Side-chain replacements in an antibody Fv against a T9SS sorting domain protein

The target was a T9SS type A sorting domain-containing protein from Flavobacteriaceae, and the sequence used may be just one domain of it. The site lay across several strands and their adjoining loops, with a mixture of hydrophobic and polar residues.

Target sequence: MSKMWYITTVDGFKYYSEVDVAIKPSVLYAISPNPAINQITVSYKLNEVGSAYLMILGSYGTTNDSNNYVLDLNSTETTIDISNYPNGFYTVALICNGQIIDAKNLVKQ

Starting antibody Fv: VH: QVQLQQSGAELVKPGASVKLSCKASGYGSNLPYVYWVKQRPGQGLEWIGEIITVIDYINFNEKFKSKATLTVDKSSSTAYMQLSSLTSEDSAVYYCTRKGRYIYWGQGTLVTVSA VL: DIQMTQSPASLSVSVGETVTITCRASENIDGDLAWYQQKQGKSPQLLVYAASYLPDGVPSRFSGSGSGTQYSLKINSLQSEDFGSYYCQHLGFGTYTFGGGTKLEIK

A model of the two together, with the target as the first chain:
């Protein structure tokens, strides 16, 4: 949030400088189980984001908006029912503030 | 199933560029993501880069980051890879691939760079 | 960068024998590994995905195993149509590294 540090001089005055603060990016930890049959649990950590969702990119029979799973910004995991997904390869992408942060392979069988 | 049809063989001079195409057809022929592979004659397979169109994501093997440019034309279901500043090291067969139920491969495009 | 070390580079065996090809990843890849067969002049064909699963139509004499950094492809009762080149691949997200390949020659 704040990009400022201050230094207190010997005489007690405070000076502020603008510095770039490295914001730790959000992280996509794991998809379990993988390969999966009926459901997956996706674990992550969201760091100072205004919006986040998981996008599951399909193998064929590309999905509509129902493959975007909006995340509770205070959560660290989400369980998703994939029992109706066709078998095959998928990519699970973590999208924060409209940008891809990370992604992992999912095999549905 | 999806079929991937690649463009024909190319004979090009050093320093030129070439643009290879990979057209998806058949049931479920959209191209949500594609990756490309290089194979020099008598040698192994080497991945080049991937493109995921739904999220505007392009990622490269670092070796090819300055060599290759990837695009997709969604309306024609065709992926493209442009190779620039060609040298003899770029003479190879180039494959497009797509994840689906399994992994689908195009038939390959032979590029020959000859002075 | 994940590196895949495949061995042996080549192998000469007779029909009916059992062959094992190995692949080692430079770090844990959590079973995100595929095996391919490539016959001369053809595109690679998927033999194994997710380390141990066979696509429909792949003969059961092929099997994959392994976890972590160590993976193997086994061909039981080798047949004449099995000659060619074999490759492992890390098939995850963002990295698609292949092993160096194994040329399988039938005596």
């Amino acid at each position: 949030m704040s990009k400022m540090w201050y230094i207190t001089t010997v005489d007690g005055f405070k000076y502020y400088s603008e510095v770039d603060v490295a914001i730790k990016p959000s992280v996509l930890y794991a998809i379990s189980p993988n390969p999966a049959i009926n459901q997956i649990t996706v674990s992550y950590k969201l760091n100072e984001v205004g919006s986040a969702y998981l996008m599951i990119l399909g193998s064929y029979g590309t999905t509509n908006d129902s493959n975007n799973y909006v995340l509770d910004l205070n959560s660290t995991e989400t369980t998703i029912d994939i029992s109706n997904y066709p078998n095959g390869f998928y990519t699970v992408a973590l999208i924060c503030n409209g940008q891809i942060i990370d992604a992992k392979n999912l095999v549905k069988q | 199933q999806v079929q991937l049809q690649q463009s024909g063989a190319e004979l090009v001079k050093p320093g030129a560029s070439v643009k290879l195409s990979c057209k998806a057809s058949g049931y479920g022929s959209n191209l949500p993501y594609v990756y490309w592979v290089k194979q020099r004659p008598g040698q192994g397979l080497e991945w080049i880069g991937e493109i995921i169109t739904v999220i505007d994501y392009i990622n490269f093997n670092e070796k090819f980051k300055s060599k290759a440019t990837l695009t997709v034309d969604k309306s024609s279901s065709t992926a493209y890879m442009q190779l620039s500043s060609l040298t003899s090291e770029d003479s190879a067969v180039y494959y497009c691939t797509r994840k689906g139920r399994y992994i689908y491969w195009g038939q390959g495009t032979l590029v020959t760079v000859s002075a | 960068d994940i590196q895949m070390t495949q061995s042996p580079a080549s192998l000469s065996v007779s029909v009916g024998e059992t062959v094992t090809i190995t692949c080692r990843a430079s770090e844990n890849i959590d079973g995100d590994l595929a095996w391919y067969q490539q016959k001369q002049g053809k595109s690679p064909q998927l033999l194994v995905y997710a380390a141990s699963y066979l696509p429909d139509g792949v003969p059961s004499r092929f099997s994959g195993s392994g976890s972590g950094t160590q993976y193997s492809l086994k061909i039981n009762s080798l047949q004449s149509e099995d000659f060619g080149s074999y490759y492992c691949q890390h098939l995850g997200f963002g990295t698609y590294t292949f092993g160096g390949g194994t040329k399988l020659e039938i005596k």

All the structures and changes in binding described here were predicted by computation, and none was measured. Residues are numbered sequentially along each chain, not by an antibody scheme, and those of the binder are marked heavy or light. In each trial a script made one replacement in the best design so far, called the template.

In the starting model, heavy K99, heavy I103, light Y49 and light L91 gathered around target F89. Heavy Y33 and V54 rested on target L57, heavy I55 and Y57 reached target I100, and light F93 lay against target T91, A103 and K104.

Trial 1 made heavy K99V in CDR-H3, and predicted binding was far weaker. The lysine had rested against target F89. The valine variant could not be placed on the target with confidence, so its contacts offered no explanation, although a short, branched side chain might simply have lacked the reach. The starting design remained the template.

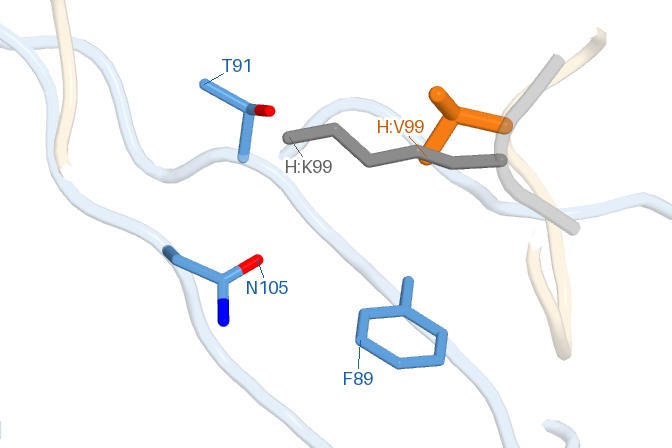
Heavy K99V laid onto the earlier design's pose near target F89, T91 and N105, with the old side chain gray, the new one orange and the target's residues blue. Each close-up shows one of several predicted models, with close polar atoms joined by dashes; the text goes by what most predictions agree on, which may be fewer bonds.

In trial 2, heavy I52R in CDR-H2 came out behind in the prediction. The isoleucine had only grazed target L57, whereas the arginine hydrogen-bonded to target T91. Elsewhere, heavy V2 met target Y60 and heavy I55 met target L57, but light L91 left target F89. The new bond may not have repaid the cost of putting a long, charged group beside a leucine.

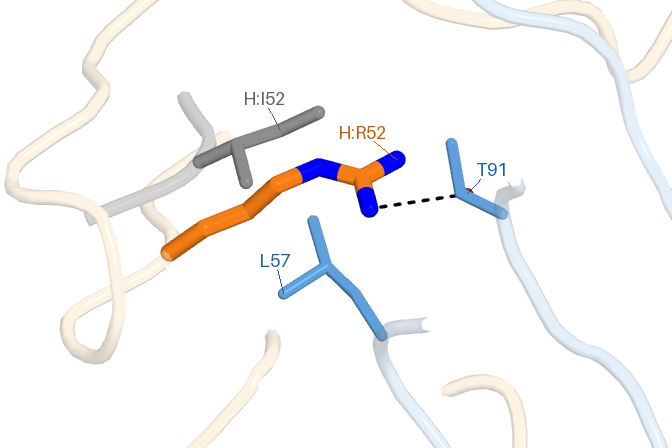
Heavy I52R with target L57 and T91.

Light D32F, in CDR-L1, was predicted to be deleterious in trial 3. The aspartate had made little contact with target N105, while the phenylalanine lay against both target N34 and N105, and heavy P32 gained contact with target S59. Extra contact was not enough, perhaps because the ring covered polar amides without giving them a hydrogen-bonding partner.

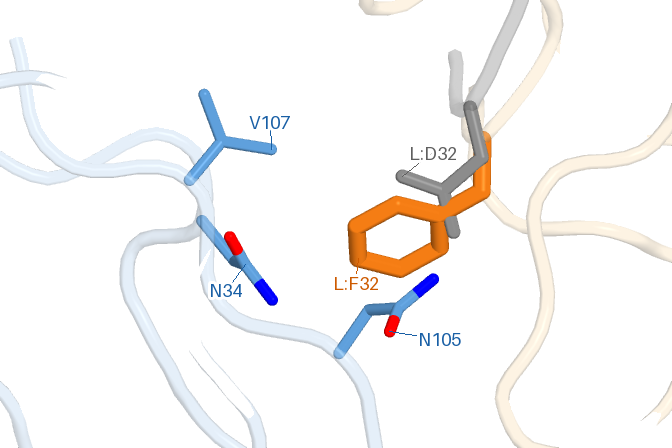
Light D32F with target N34, N105 and V107.

Trial 4 made heavy R101G in CDR-H3, and computed binding went up. The arginine had only skimmed target S59, N87, G88 and F89. The glycine formed a backbone-to-backbone hydrogen bond with target F89, taking over that role from heavy G100. Heavy Y33 also gained contact with target T91, light F93 reached target D102, and light D32 bonded to target N105. Shedding a bulky, little-used side chain plausibly freed the loop to settle against the strand. This design became the template.

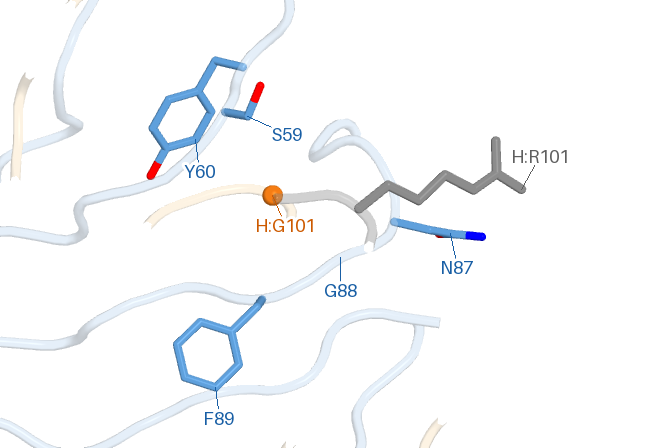
Heavy R101G with target S59, N87, G88 and F89.

With light L91Q in CDR-L3, trial 5 gave weaker predicted binding than the new template. The backbone hydrogen bond from this position to target N105 survived, but the leucine's packing against target F89 did not. Heavy Y33 gained contact with target L57 and heavy K99 bonded to target T91, without making up the difference. An amide was probably a poorer neighbor for the aromatic ring.

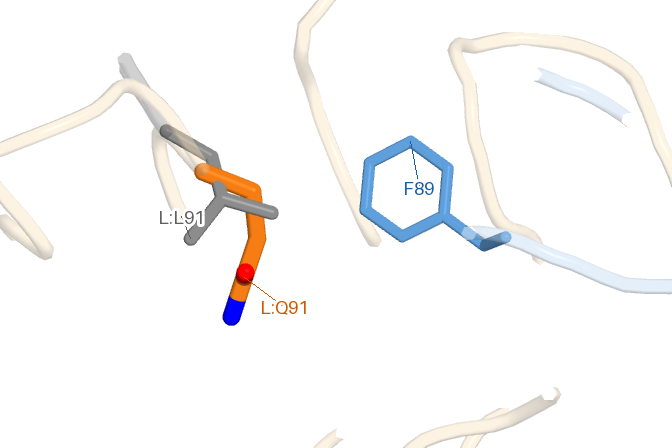
Light L91Q with target F89.

Trial 6, heavy P32E in CDR-H1, was predicted to be damaging. The proline had sat against target D65, while the glutamate only brushed target L57, G58 and T63. Nearby, heavy N30 lost its hold on target D65 and its hydrogen bond to the target T63 backbone. Losing proline's rigidity may have unsettled the loop, and repulsion between the acidic side chains could have contributed.

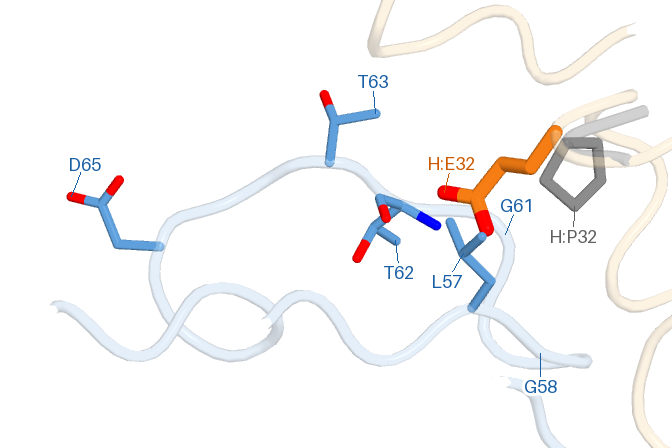
Heavy P32E with target L57, G58, T63 and D65.

Trial 7 put the opposite charge there, heavy P32R, and computed binding fell steeply. The arginine lay against target L57 and T63 instead of D65. Heavy R98 gained contact with target Y60, but heavy N30 again lost its bond to target T63. Since both charges fared poorly, proline's compact shape and constrained backbone seemed more important than electrostatics.

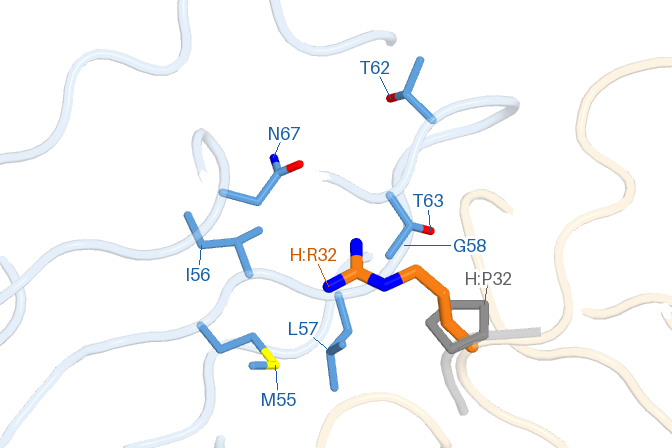
Heavy P32R with target M55, L57, G58 and T63.

Heavy R98Q in CDR-H3 came out behind in the prediction for trial 8. The arginine had been only loosely near target G58 and S59. The glutamine hydrogen-bonded to that serine, and heavy K99 bonded to target T91. However, heavy N30 lost its interactions with target T63 and D65, which suggested that a local gain had been paid for in CDR-H1.

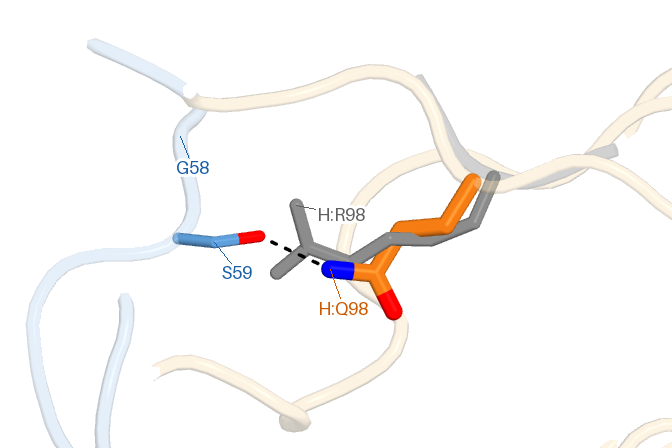
Heavy R98Q with target G58 and S59.

In trial 9, light L91S was predicted to be strongly deleterious. Like glutamine, serine kept the backbone bond to target N105 and gave up the packing against target F89, while heavy Y33 gained contact with target L57. The order of leucine, then glutamine, then serine was consistent with a preference for nonpolar bulk here.

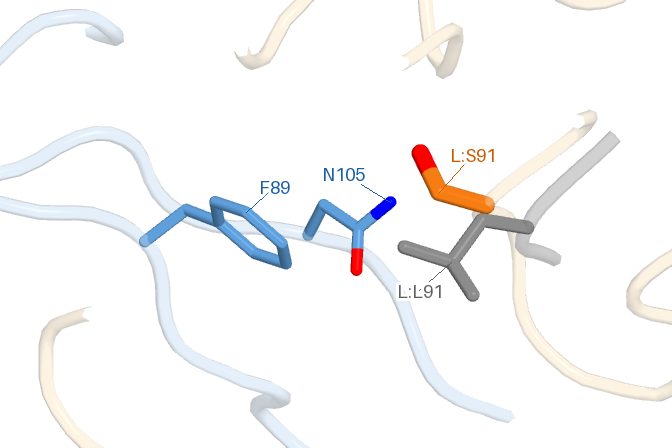
Light L91S with target F89 and N105.

Trial 10 made light D32Q, and computed binding went down. In the template, the aspartate both touched and hydrogen-bonded to target N105, whereas the glutamine merely skirted target A103, K104 and N105. Heavy N30 lost its bond to target T63, and light L46 replaced light L91 against target F89, among other shifts. Taken with the phenylalanine result, this suggested that the short carboxylate suited the asparagine better than a larger group.

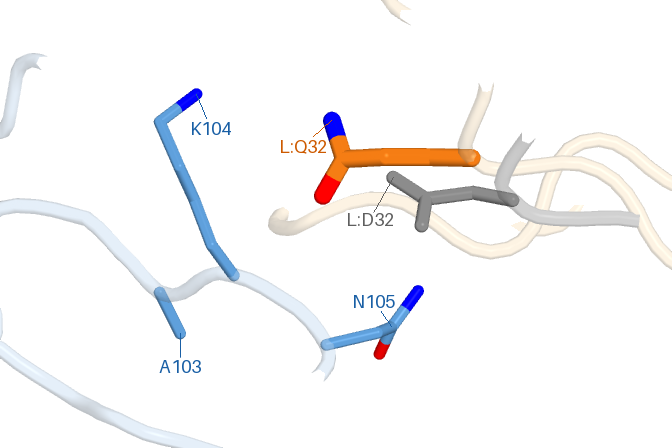
Light D32Q with target A103, K104 and N105.

Light F93I in CDR-L3 left predicted binding far weaker in trial 11. The phenylalanine had covered target I100, D102 and A103, and the isoleucine exchanged the D102 contact for target T91. Despite some gains elsewhere, heavy Y33 came off target T91, light Y49 came off target V107, and heavy N30 lost its bond to target T63. Hydrophobicity alone apparently could not substitute for a flat ring lying along this strand.

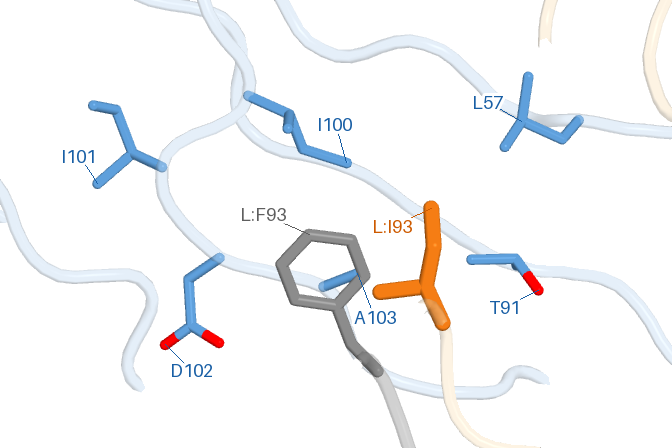
Light F93I with target T91, I100, D102 and A103.

Trial 12, light F93W, came out behind in the prediction. Tryptophan covered target I100, D102 and A103 just as phenylalanine had, and the heavy chain gained contacts with target L57, G88 and T91, so the contacts did not explain the drop. The penalty was smaller than with isoleucine, which fitted a preference for an aromatic ring of phenylalanine's size.

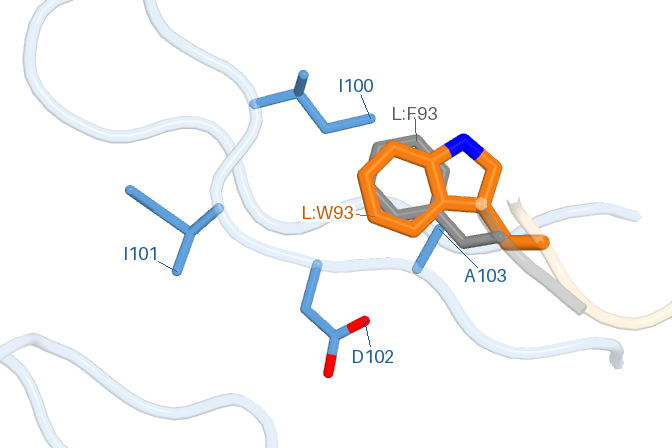
Light F93W with target I100, D102 and A103.

Trial 13 repeated heavy K99V, now on the template carrying heavy R101G, and it was predicted to be severely damaging. The lysine had lain against target F89 and hydrogen-bonded to target N105. Valine did neither and scarcely reached target G58. Contacts from other binder residues to target T63, T91 and V107 also disappeared, supporting the idea that this position needed length and a polar tip.

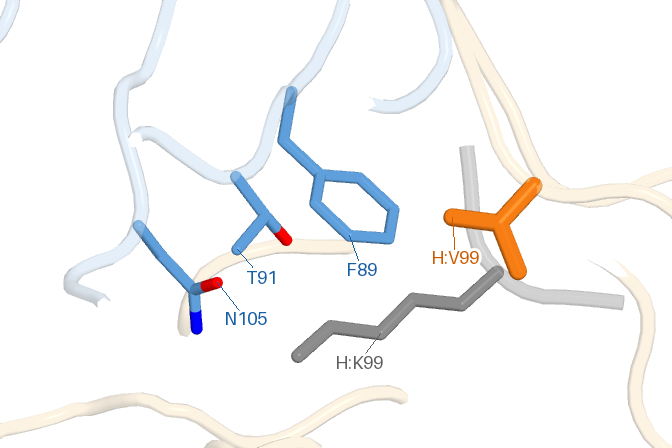
Heavy K99V with target F89, T91 and N105.

Computed binding went down in trial 14 with heavy I55V in CDR-H2. The valine kept the isoleucine's contact with target M55 and added target I95, so the local packing gave no clear reason. The only interaction lost was the bond from heavy N30 to the target T63 backbone, in another loop.

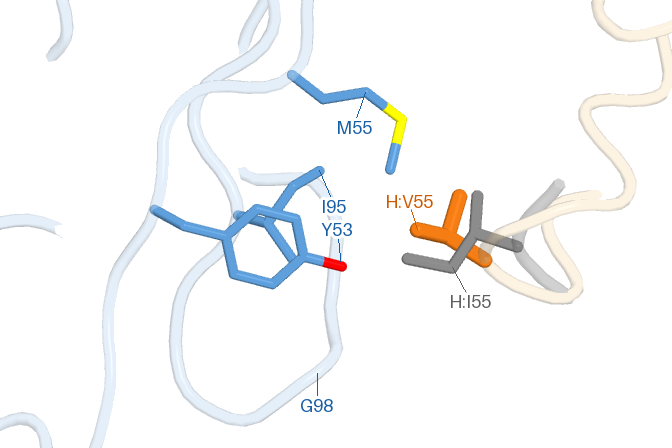
Heavy I55V with target Y53, M55 and I95.

In trial 15, heavy G28K in CDR-H1 was predicted to be deleterious. The glycine had hardly touched target T62, and the lysine settled against target G61, but heavy N30 lost its bond to target T63. Glycine may have allowed a loop shape that was worth more than the added contact.

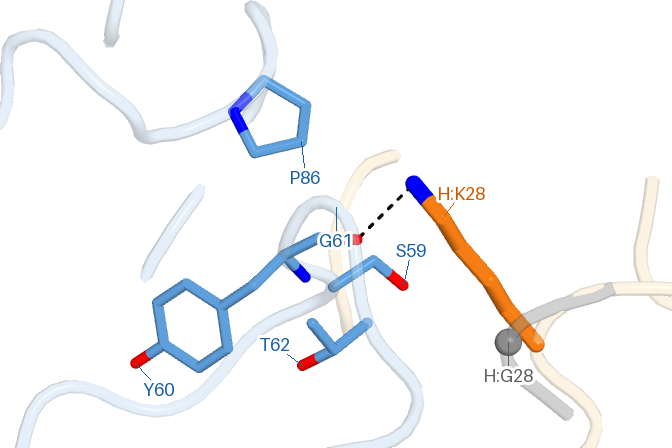
Heavy G28K with target Y60, G61 and T62.

Trial 16 made heavy K99R, and predicted binding was weaker. Arginine kept the hydrogen bond to target N105 and added one to target T91, but lost the packing against target F89. Heavy N30 shifted its bond from the backbone of target T63 to that of N64. A long, positive side chain did less harm than valine, though the broad guanidinium group seemingly fitted less well than lysine's slim end.

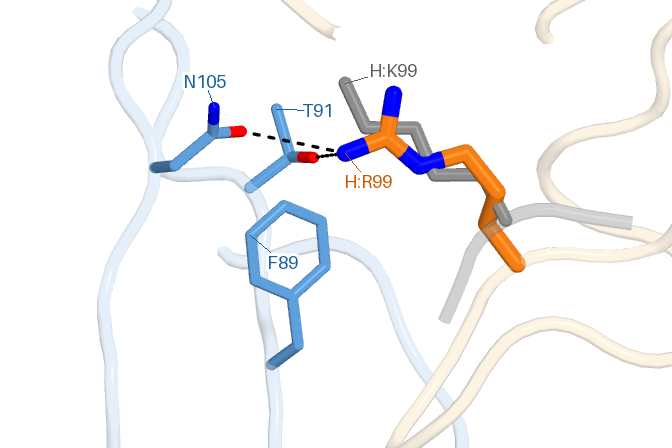
Heavy K99R with target F89, T91 and N105.

Heavy G100E in CDR-H3 came out ahead in the prediction for trial 17. The glycine had made only glancing contact with target G58, S59 and F89. The glutamate lay against target L57 and G58 and hydrogen-bonded to target T91, apparently filling unused space. Heavy R98 also bonded to target S59 and heavy Y102 engaged target N87, while light Y53 left target P35 and light L91 left target F89. The replacement was carried forward into the template.

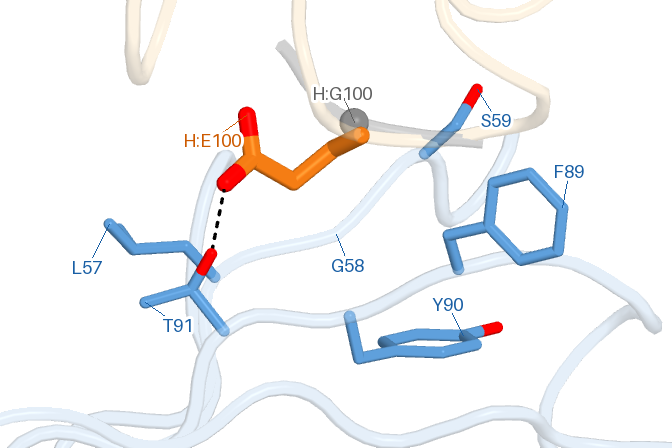
Heavy G100E with target L57, G58, F89 and T91.

Trial 18 changed that new residue with heavy E100V, which was predicted to be neutral. Valine kept the packing against target L57 and G58 without the bond to target T91, and heavy Y102 lost its bonds to target N87 and G88. Filling the space therefore seemed to matter more than the charge or those hydrogen bonds. The template kept its glutamate.

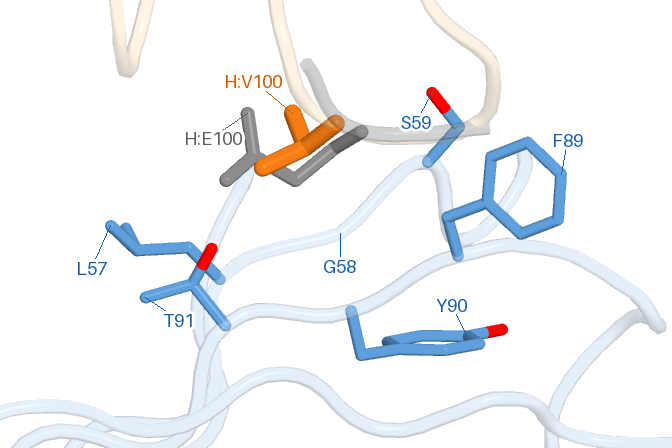
Heavy E100V with target L57, G58, F89 and T91.

The best design overall carried heavy R101G and heavy G100E, with the light chain unchanged. Its predicted binding was far stronger than that of the starting Fv, and its interface was modelled with confidence.

Final design: VH: QVQLQQSGAELVKPGASVKLSCKASGYGSNLPYVYWVKQRPGQGLEWIGEIITVIDYINFNEKFKSKATLTVDKSSSTAYMQLSSLTSEDSAVYYCTRKEGYIYWGQGTLVTVSA VL: DIQMTQSPASLSVSVGETVTITCRASENIDGDLAWYQQKQGKSPQLLVYAASYLPDGVPSRFSGSGSGTQYSLKINSLQSEDFGSYYCQHLGFGTYTFGGGTKLEIK

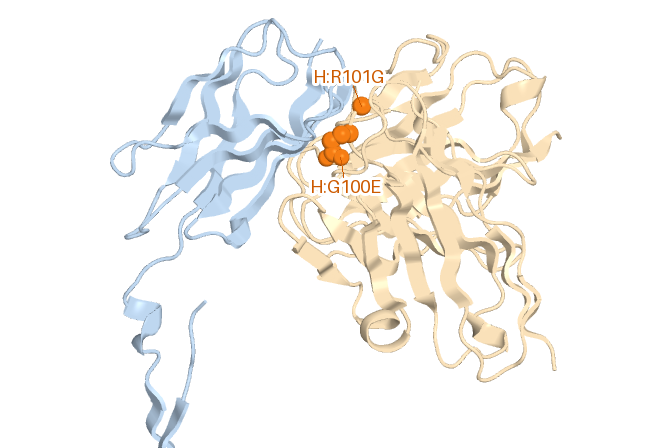
The whole final complex, with the target pale blue, the binder pale orange and the side chains changed by heavy G100E and R101G as orange spheres.

The predictions favored a binder whose CDR-H3 lay close against the target strand from G88 to T91. That meant glycine over arginine at heavy 101, its backbone bonded to target F89, and a side chain at heavy 100 that covered target L57 and G58, with glutamate and valine serving about equally. Heavy 99 did best as lysine, reaching target N105. In the final model, heavy Y102 and I103 and light L46, Y49 and Y53 surrounded target F89, although none of these was tested by replacement.

Around that center, the predictions preferred phenylalanine at light 93 over the target I100 to A103 stretch, aspartate at light 32 beside target N105, and isoleucine at heavy 52 and 55. Leucine did better than polar residues at light 91, though its contact with target F89 was absent from the final model. In CDR-H1, they favored keeping heavy G28 and P32, with heavy N30 bonded to target T63 and D65.

The largest predicted penalties came from shortening heavy K99, removing the ring at light 93, putting serine at light 91 and putting arginine at heavy 32. The predictions also argued against judging a replacement by its own new contacts, since a fresh hydrogen bond or patch of packing often came with losses elsewhere in the interface.